A helical minibinder against bacterial YjcQ

The target is the bacterial protein YjcQ, with this sequence: MTNKEFILDSLIDDDEAFTQILEYFKLAAEIKISPLELKKMLNEMVEEGYLFINYAWKTERDEYPYSLTEKGRIAWNNIQNKNSNRNN

The starting design is an 89-residue minibinder: LSPAQEFRAQRLINRIVKILRKVVPPEVIARVVKMIREVIEKNPEKNLPKLEELLKKLEEADAVSYEAALEVAKELIKKVEEMHKEEFQ

Computed backbone of the complex, before any changes:
Amino acid sequence: MTNKEFILDSLIDDDEAFTQILEYFKLAAEIKISPLELKKMLNEMVEEGYLFINYAWKTERDEYPYSLTEKGRIAWNNIQNKNSNRNN
Amino acid sequence: LSPAQEFRAQRLINRIVKILRKVVPPEVIARVVKMIREVIEKNPEKNLPKLEELLKKLEEADAVSYEAALEVAKELIKKVEEMHKEEFQ
């Protein structure tokens, strides 16, 4: 699972803020990511239209969460189907 | 591990961590994740289905309450420790 795939997976079920996603990498990911690298990737994914920052609410850590766009959800579904498909 | 097994394993770990972080401290989570990775690496065909069954129970409990999630999380940790002992002892 690439770092971008991991970010999509972290957001597929629930919105998460930057520090929650960073903690997720620390606890669940085998590949380490620096806070600067994560921030850069999140910004790139927002610019690419996979994520948006949801200003409708703040987390308990006083941060706005990221949300998947429809494009982001489709991208995750395609990645999941590609990796789970045993067809041939 | 094949690429498909690696993806399946990482997704399993992610879903377990999403729930465990609500009810157990991060140092316990780190220890459990390490054991999960080790048993998967040792015998993925045996242990991936077992861990996925444990995840399903954990997800069902989380949908009920904090207390149900905590109880099943303790059971999952115990089962992972047992699986780890079986593979490495």

The binder lays its first helix across the target. Binder F7 sits among target M1, W76, I79, Q80 and N83, while Q10, I13, N14 and V17 follow a surface formed by target F6, Y24, L27 and A28. Binder R11, K18 and R21 pair with target D9, D13 and E16, respectively. From the second helix, I29 meets target L27 and R37 reaches target A28 and E30.

All structures and outcomes here are computed, and none has been confirmed by experiment. Each mutant is compared with the baseline, the best design up to that point.

1. S2->N changes a loop residue at the binder's N-terminus that has no lasting contact with the target. The mutant comes out level with the starting design in the prediction. Asparagine finds no steady partner either, which probably explains the indifference, and serine stays.

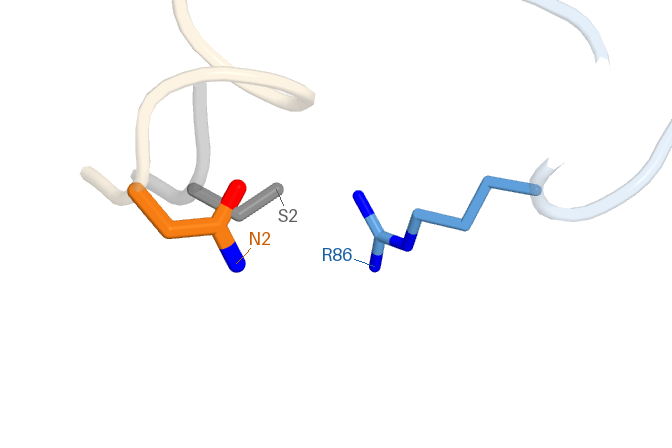
S2->N is shown near target R86, with the old side chain in gray, the new one in orange and target residues in blue. The close-ups each come from a single predicted structure, whose polar contacts are dashed; the text goes by what most predictions agree on, which may be fewer bonds.

2. N14->E alters a first-helix residue that lies against target F6 and D9, hydrogen-bonds to D9, and uses its backbone to bond with target Y24. In the prediction this mutant falls far behind and is dropped. It cannot be placed reliably on the target, so its contacts are unknown. A plausible cause is repulsion between the new carboxylate and D9.

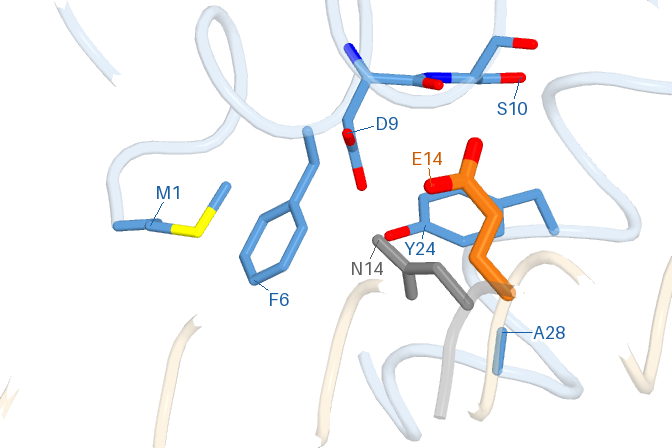
N14->E is shown with target F6, D9, S10 and Y24.

3. R21->V replaces the first-helix arginine that forms a salt bridge with target E16. The mutant comes out far ahead in the prediction and becomes the baseline. Valine gives up the ion pair and rests against target Y24. A compact nonpolar group may suit this aromatic neighbor better than a long, flexible, charged one. Binder K18 also pairs with E16 in the new baseline, which may offset the lost bridge.

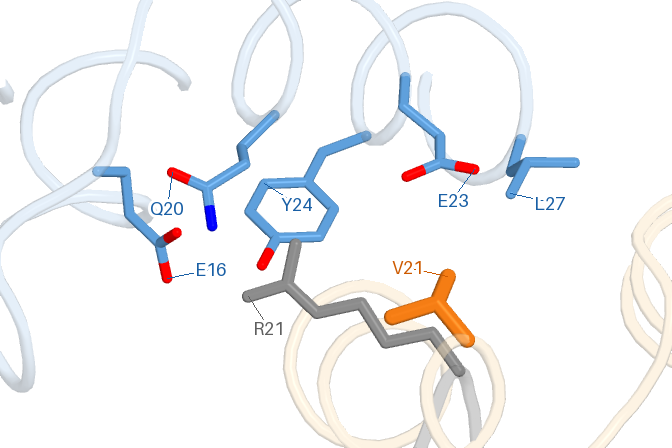
R21->V is shown with target E16, E23, Y24 and L27.

4. R37->F acts on the second helix, where arginine hydrogen-bonds to the backbone of target A28 and lies along target E30. The prediction puts the mutant behind, so arginine is kept. Phenylalanine still touches E30 but has no donor for the backbone bond. Binder Q10 gains contact with target F6 and a bond to the E30 backbone, apparently without making up the loss.

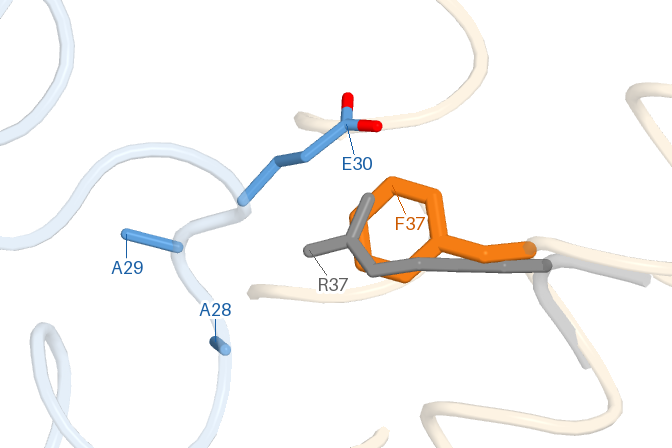
R37->F is shown with target A28, A29 and E30.

5. N14->K replaces the asparagine that, in this baseline, touches target F6 and hydrogen-bonds to target D9. This mutant trails in the prediction and is set aside. Lysine forms a salt bridge with D9, bonds to its backbone and touches target F6, S10 and A28. Among the shifts nearby, binder K18 gains a bridge to target D14 but loses its bond to the S10 backbone. The cost of confining a charge beside F6 may outweigh the new pairing.

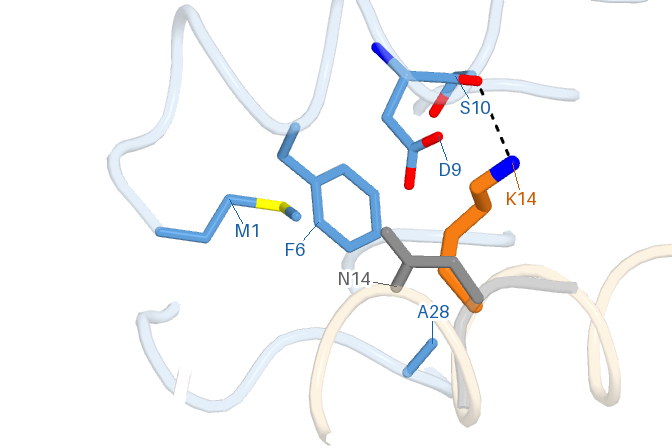
N14->K is shown with target F6, D9, S10 and A28.

6. F7->L changes the first-helix ring that sits among target M1, W76, I79 and N83. The result is far behind the baseline in the prediction, and F7 stays. Leucine retains only the contact with N83. Although hydrophobic, it seems to lack the reach and flat face needed to engage the methionine, tryptophan and isoleucine together.

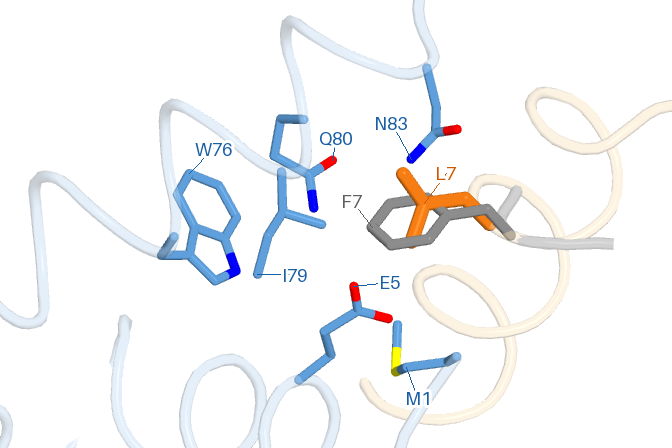
F7->L is shown with target M1, W76, I79 and N83.

7. V17->Y replaces a first-helix valine that rests on target L27 and A28. The mutant comes out far behind in the prediction and is discarded. Tyrosine keeps both neighbors and adds target Y24, but the binder shifts. Its N14 loses target F6 and its K18 loses Y24, while new contacts form with target F6, D9 and D13. The ring is probably too large to fit without displacing the helix.

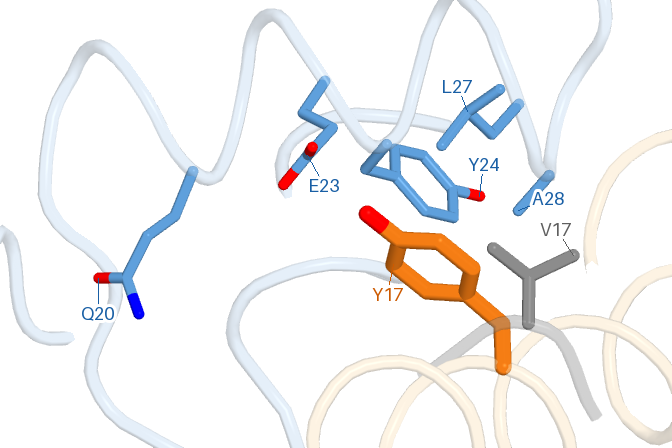
V17->Y is shown with target Y24, L27 and A28.

8. K18->N changes a first-helix lysine that lies against target S10 and Y24, bonds to the S10 backbone and pairs with target E16. The prediction leaves this mutant far behind, and lysine is retained. No dependable bound arrangement emerges. Asparagine is short and neutral, so it presumably supplies neither the hydrocarbon stem beside Y24 nor the charge for E16.

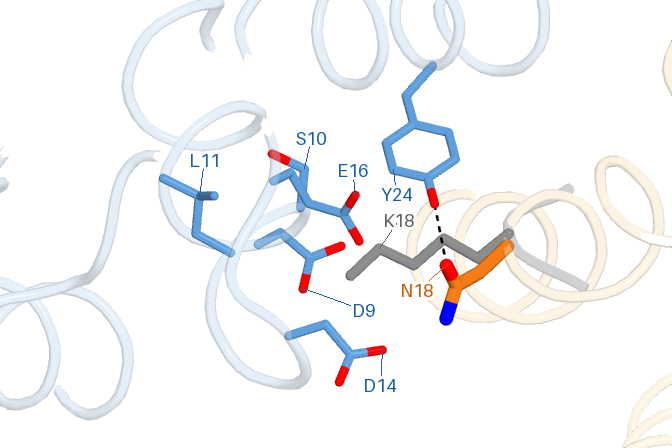
K18->N is shown with target D9, S10, E16 and Y24.

9. F7->Q returns to the phenylalanine surrounded by target M1, W76, I79 and N83. The mutant lands far behind in the prediction and is not kept. Like leucine, glutamine holds only N83, and a new salt bridge from binder R11 to target D13 does not rescue it. With a polar and an aliphatic side chain losing the same contacts, the aromatic ring looks important.

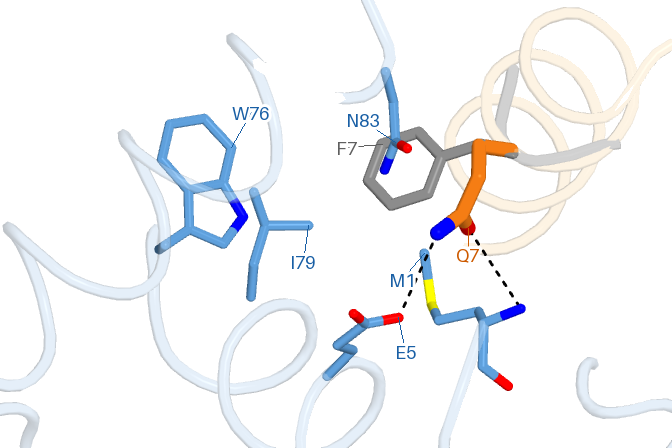
F7->Q is shown with target M1, W76, I79 and N83.

10. V17->L adds a single carbon to the side chain resting on target L27 and A28. In the prediction the mutant is far behind, so valine remains. Leucine keeps those neighbors and reaches target Y24, and binder Q10 gains target F6. These contacts do not explain the setback, though the tyrosine result also suggests that there is little spare room here.

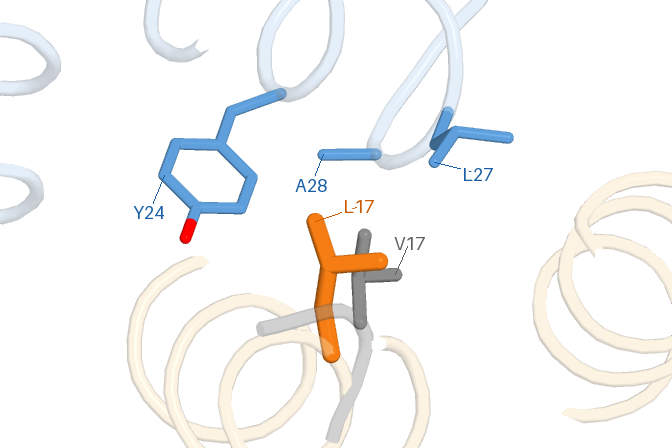
V17->L is shown with target Y24, L27 and A28.

11. N14->L again replaces the asparagine that touches target F6 and hydrogen-bonds to target D9. This mutant comes out ahead in the prediction and becomes the baseline, carrying V21 with it. Leucine gives up the hydrogen bond and nestles against target F6, D9, S10 and Y24. Binder Q10 also gains F6, and binder R15 pairs with target D13. Since both charged replacements fell behind, the site appears to prefer a neutral, nonpolar group between its aromatic rings.

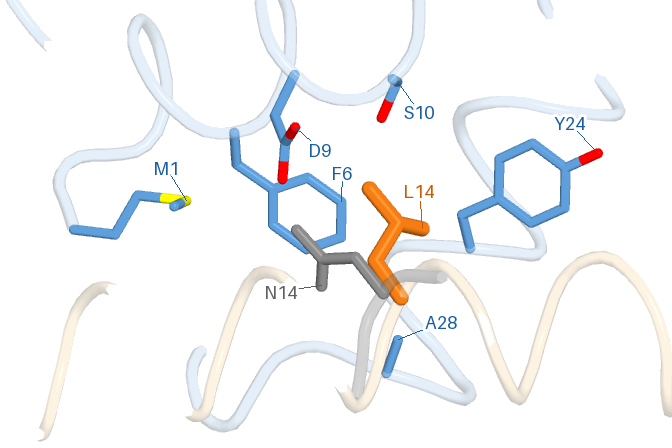
N14->L is shown with target F6, D9, S10 and Y24.

12. I29->K changes the second-helix residue that leans on target L27. The prediction places the mutant far behind, and isoleucine stays. Lysine still touches L27 and forms a salt bridge with target E23, but binder R37 loses its close contact with target E30. Added contacts with target D9 and N88 do not compensate. An exposed ion pair is probably a poor exchange for branched, nonpolar cover over L27.

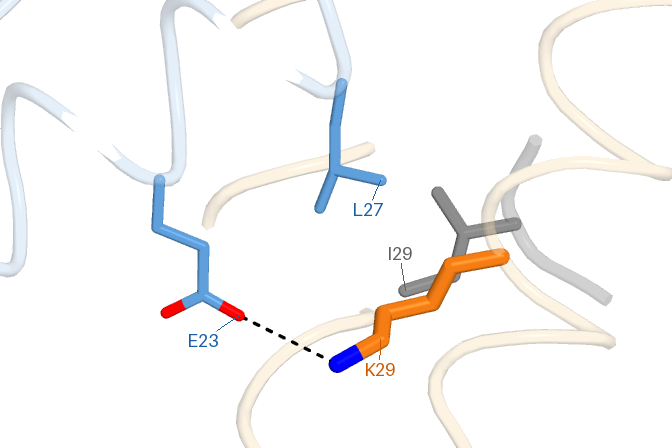
I29->K is shown with target E23 and L27.

13. V17->A trims the side chain that contacts target L27 and A28. The mutant finishes behind in the prediction and is dropped. Alanine loses L27 and only grazes A28, while binder R11 moves closer against target D9. Position 17 seems to select for size: a smaller residue leaves a gap, and larger ones are even more costly.

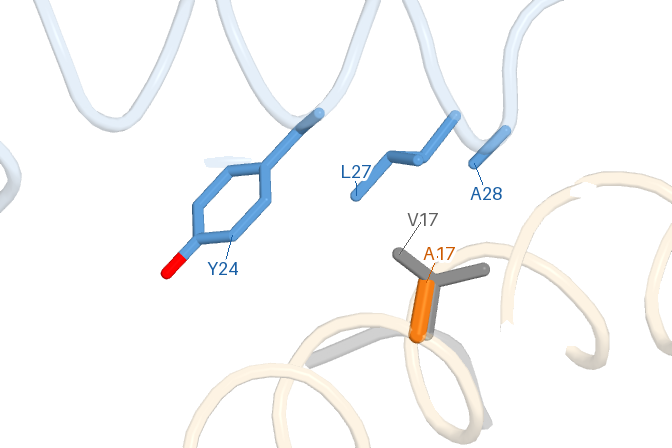
V17->A is shown with target Y24, L27 and A28.

14. P26->L replaces a second-helix proline that only brushes target L27. Mutant and baseline come out about even in the prediction, and proline is kept. Leucine skims target E23 and L27, probably too lightly for its added nonpolar surface to matter.

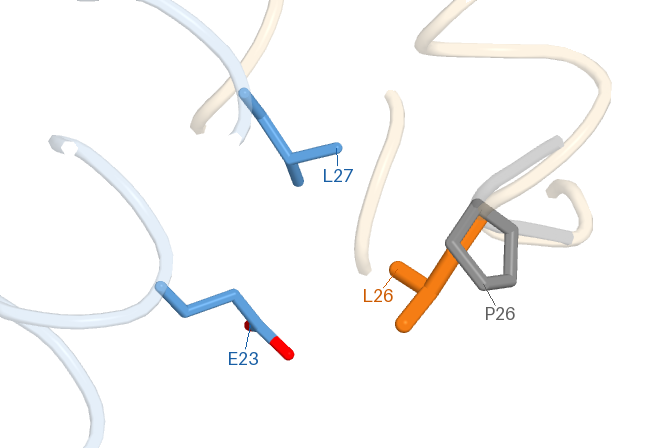
P26->L is shown with target E23 and L27.

15. R11->Y changes the first-helix arginine that pairs with target D9 and lies against target W76. The mutant drops far behind in the prediction, so R11 remains. Tyrosine still meets W76, but the salt bridge is gone and binder F7 loses its own contact with W76. Arginine likely serves both the acid and the indole while leaving room for F7.

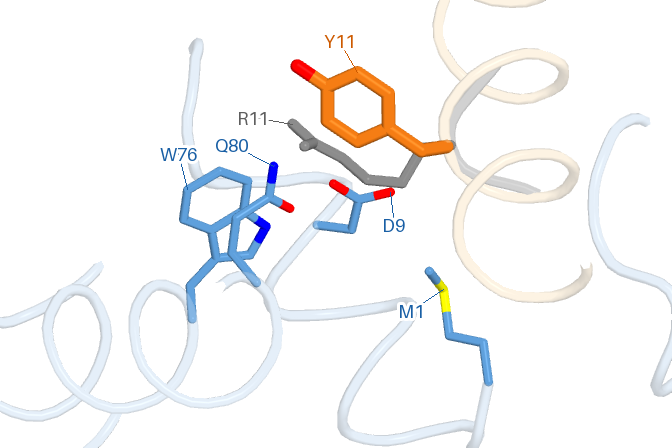
R11->Y is shown with target M1, D9, W76 and Q80.

16. P3->E alters the start of the first helix, where proline lightly touches target N83. The prediction shows no clear change, and the baseline stands. Glutamate makes the same faint contact, suggesting that this position lies outside the working interface.

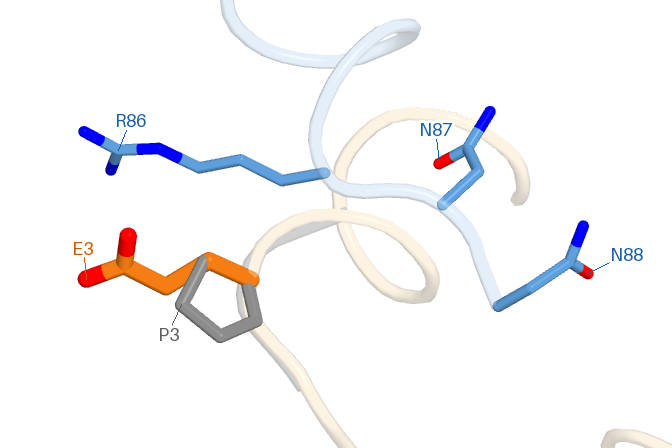
P3->E is shown with target R86, N87 and N88.

17. A4->E changes the next residue, which is in marginal contact with target N83 and N87. The mutant roughly ties with the baseline in the prediction, and alanine stays. Glutamate just reaches N83, and its charge probably remains in solvent.

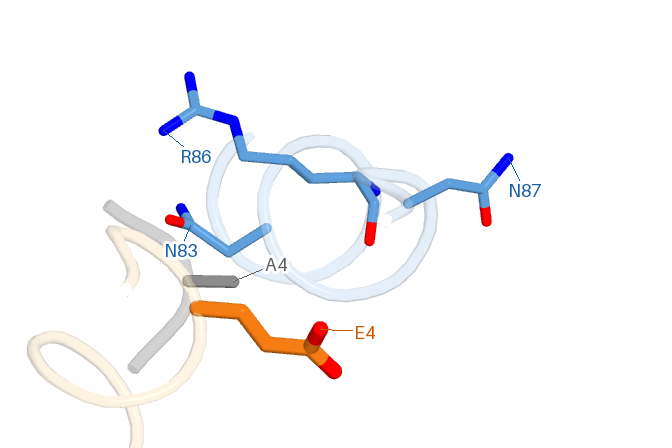
A4->E is shown with target N83, R86 and N87.

18. R37->L replaces the arginine that bonds to the backbone of target A28 and, in this baseline, both lies along target E30 and forms a salt bridge with it. The mutant comes out behind in the prediction and is not adopted. Leucine makes only glancing contact with E30. Binder Q10 loses target F6 and its bond to A28, bonding to the target M1 backbone instead, and binder L14 loses target S10. Together with the phenylalanine result, this suggests that the target loop here needs a polar partner.

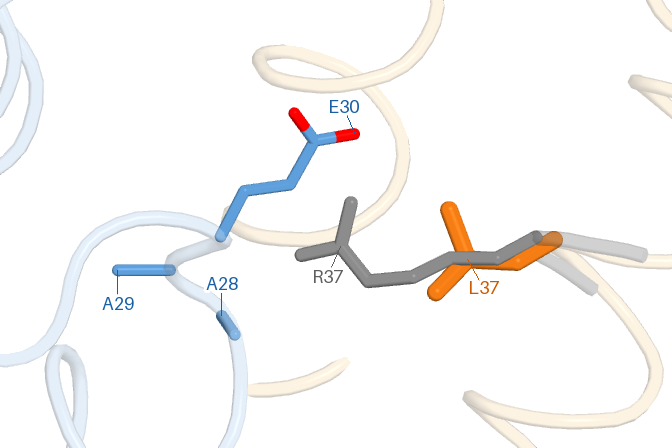
R37->L is shown with target A28, A29 and E30.

The best design overall carries N14->L/R21->V and comes out far ahead of the starting design in the prediction, with a confidently modelled interface. Its sequence is: LSPAQEFRAQRLILRIVKILVKVVPPEVIARVVKMIREVIEKNPEKNLPKLEELLKKLEEADAVSYEAALEVAKELIKKVEEMHKEEFQ

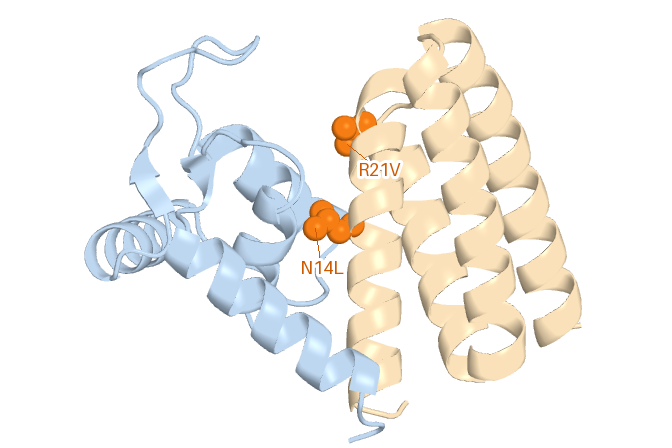
The whole final complex is shown with the target in pale blue, the binder in pale orange and the side chains from N14->L/R21->V as orange spheres.

For this target, the predictions favor a closely fitted nonpolar helix face bordered by positive charges. On the binder, position 7 calls for an aromatic ring against target M1, W76 and I79, and position 14 for leucine between target F6 and Y24. Valine suits position 17 and isoleucine position 29, both against target L27. Valine is also preferred to arginine at 21, although it is not among the steady contacts of the final model, so the reason remains uncertain.

Around this core, the predictions favor keeping binder R11 for target D9 and W76, K18 for target S10, E16 and Y24, and R37 for target A28 and E30. Binder Q10, I13 and R15 also make contact but were not varied, while positions 2, 3, 4 and 26 are indifferent to the replacements tried. The changes to avoid are a charge at 14, lysine at 29, a larger or smaller side chain at 17, and loss of the ring at 7 or of the basic residues at 11, 18 and 37. Although the target surface is acidic, an added salt bridge does not by itself improve predicted binding.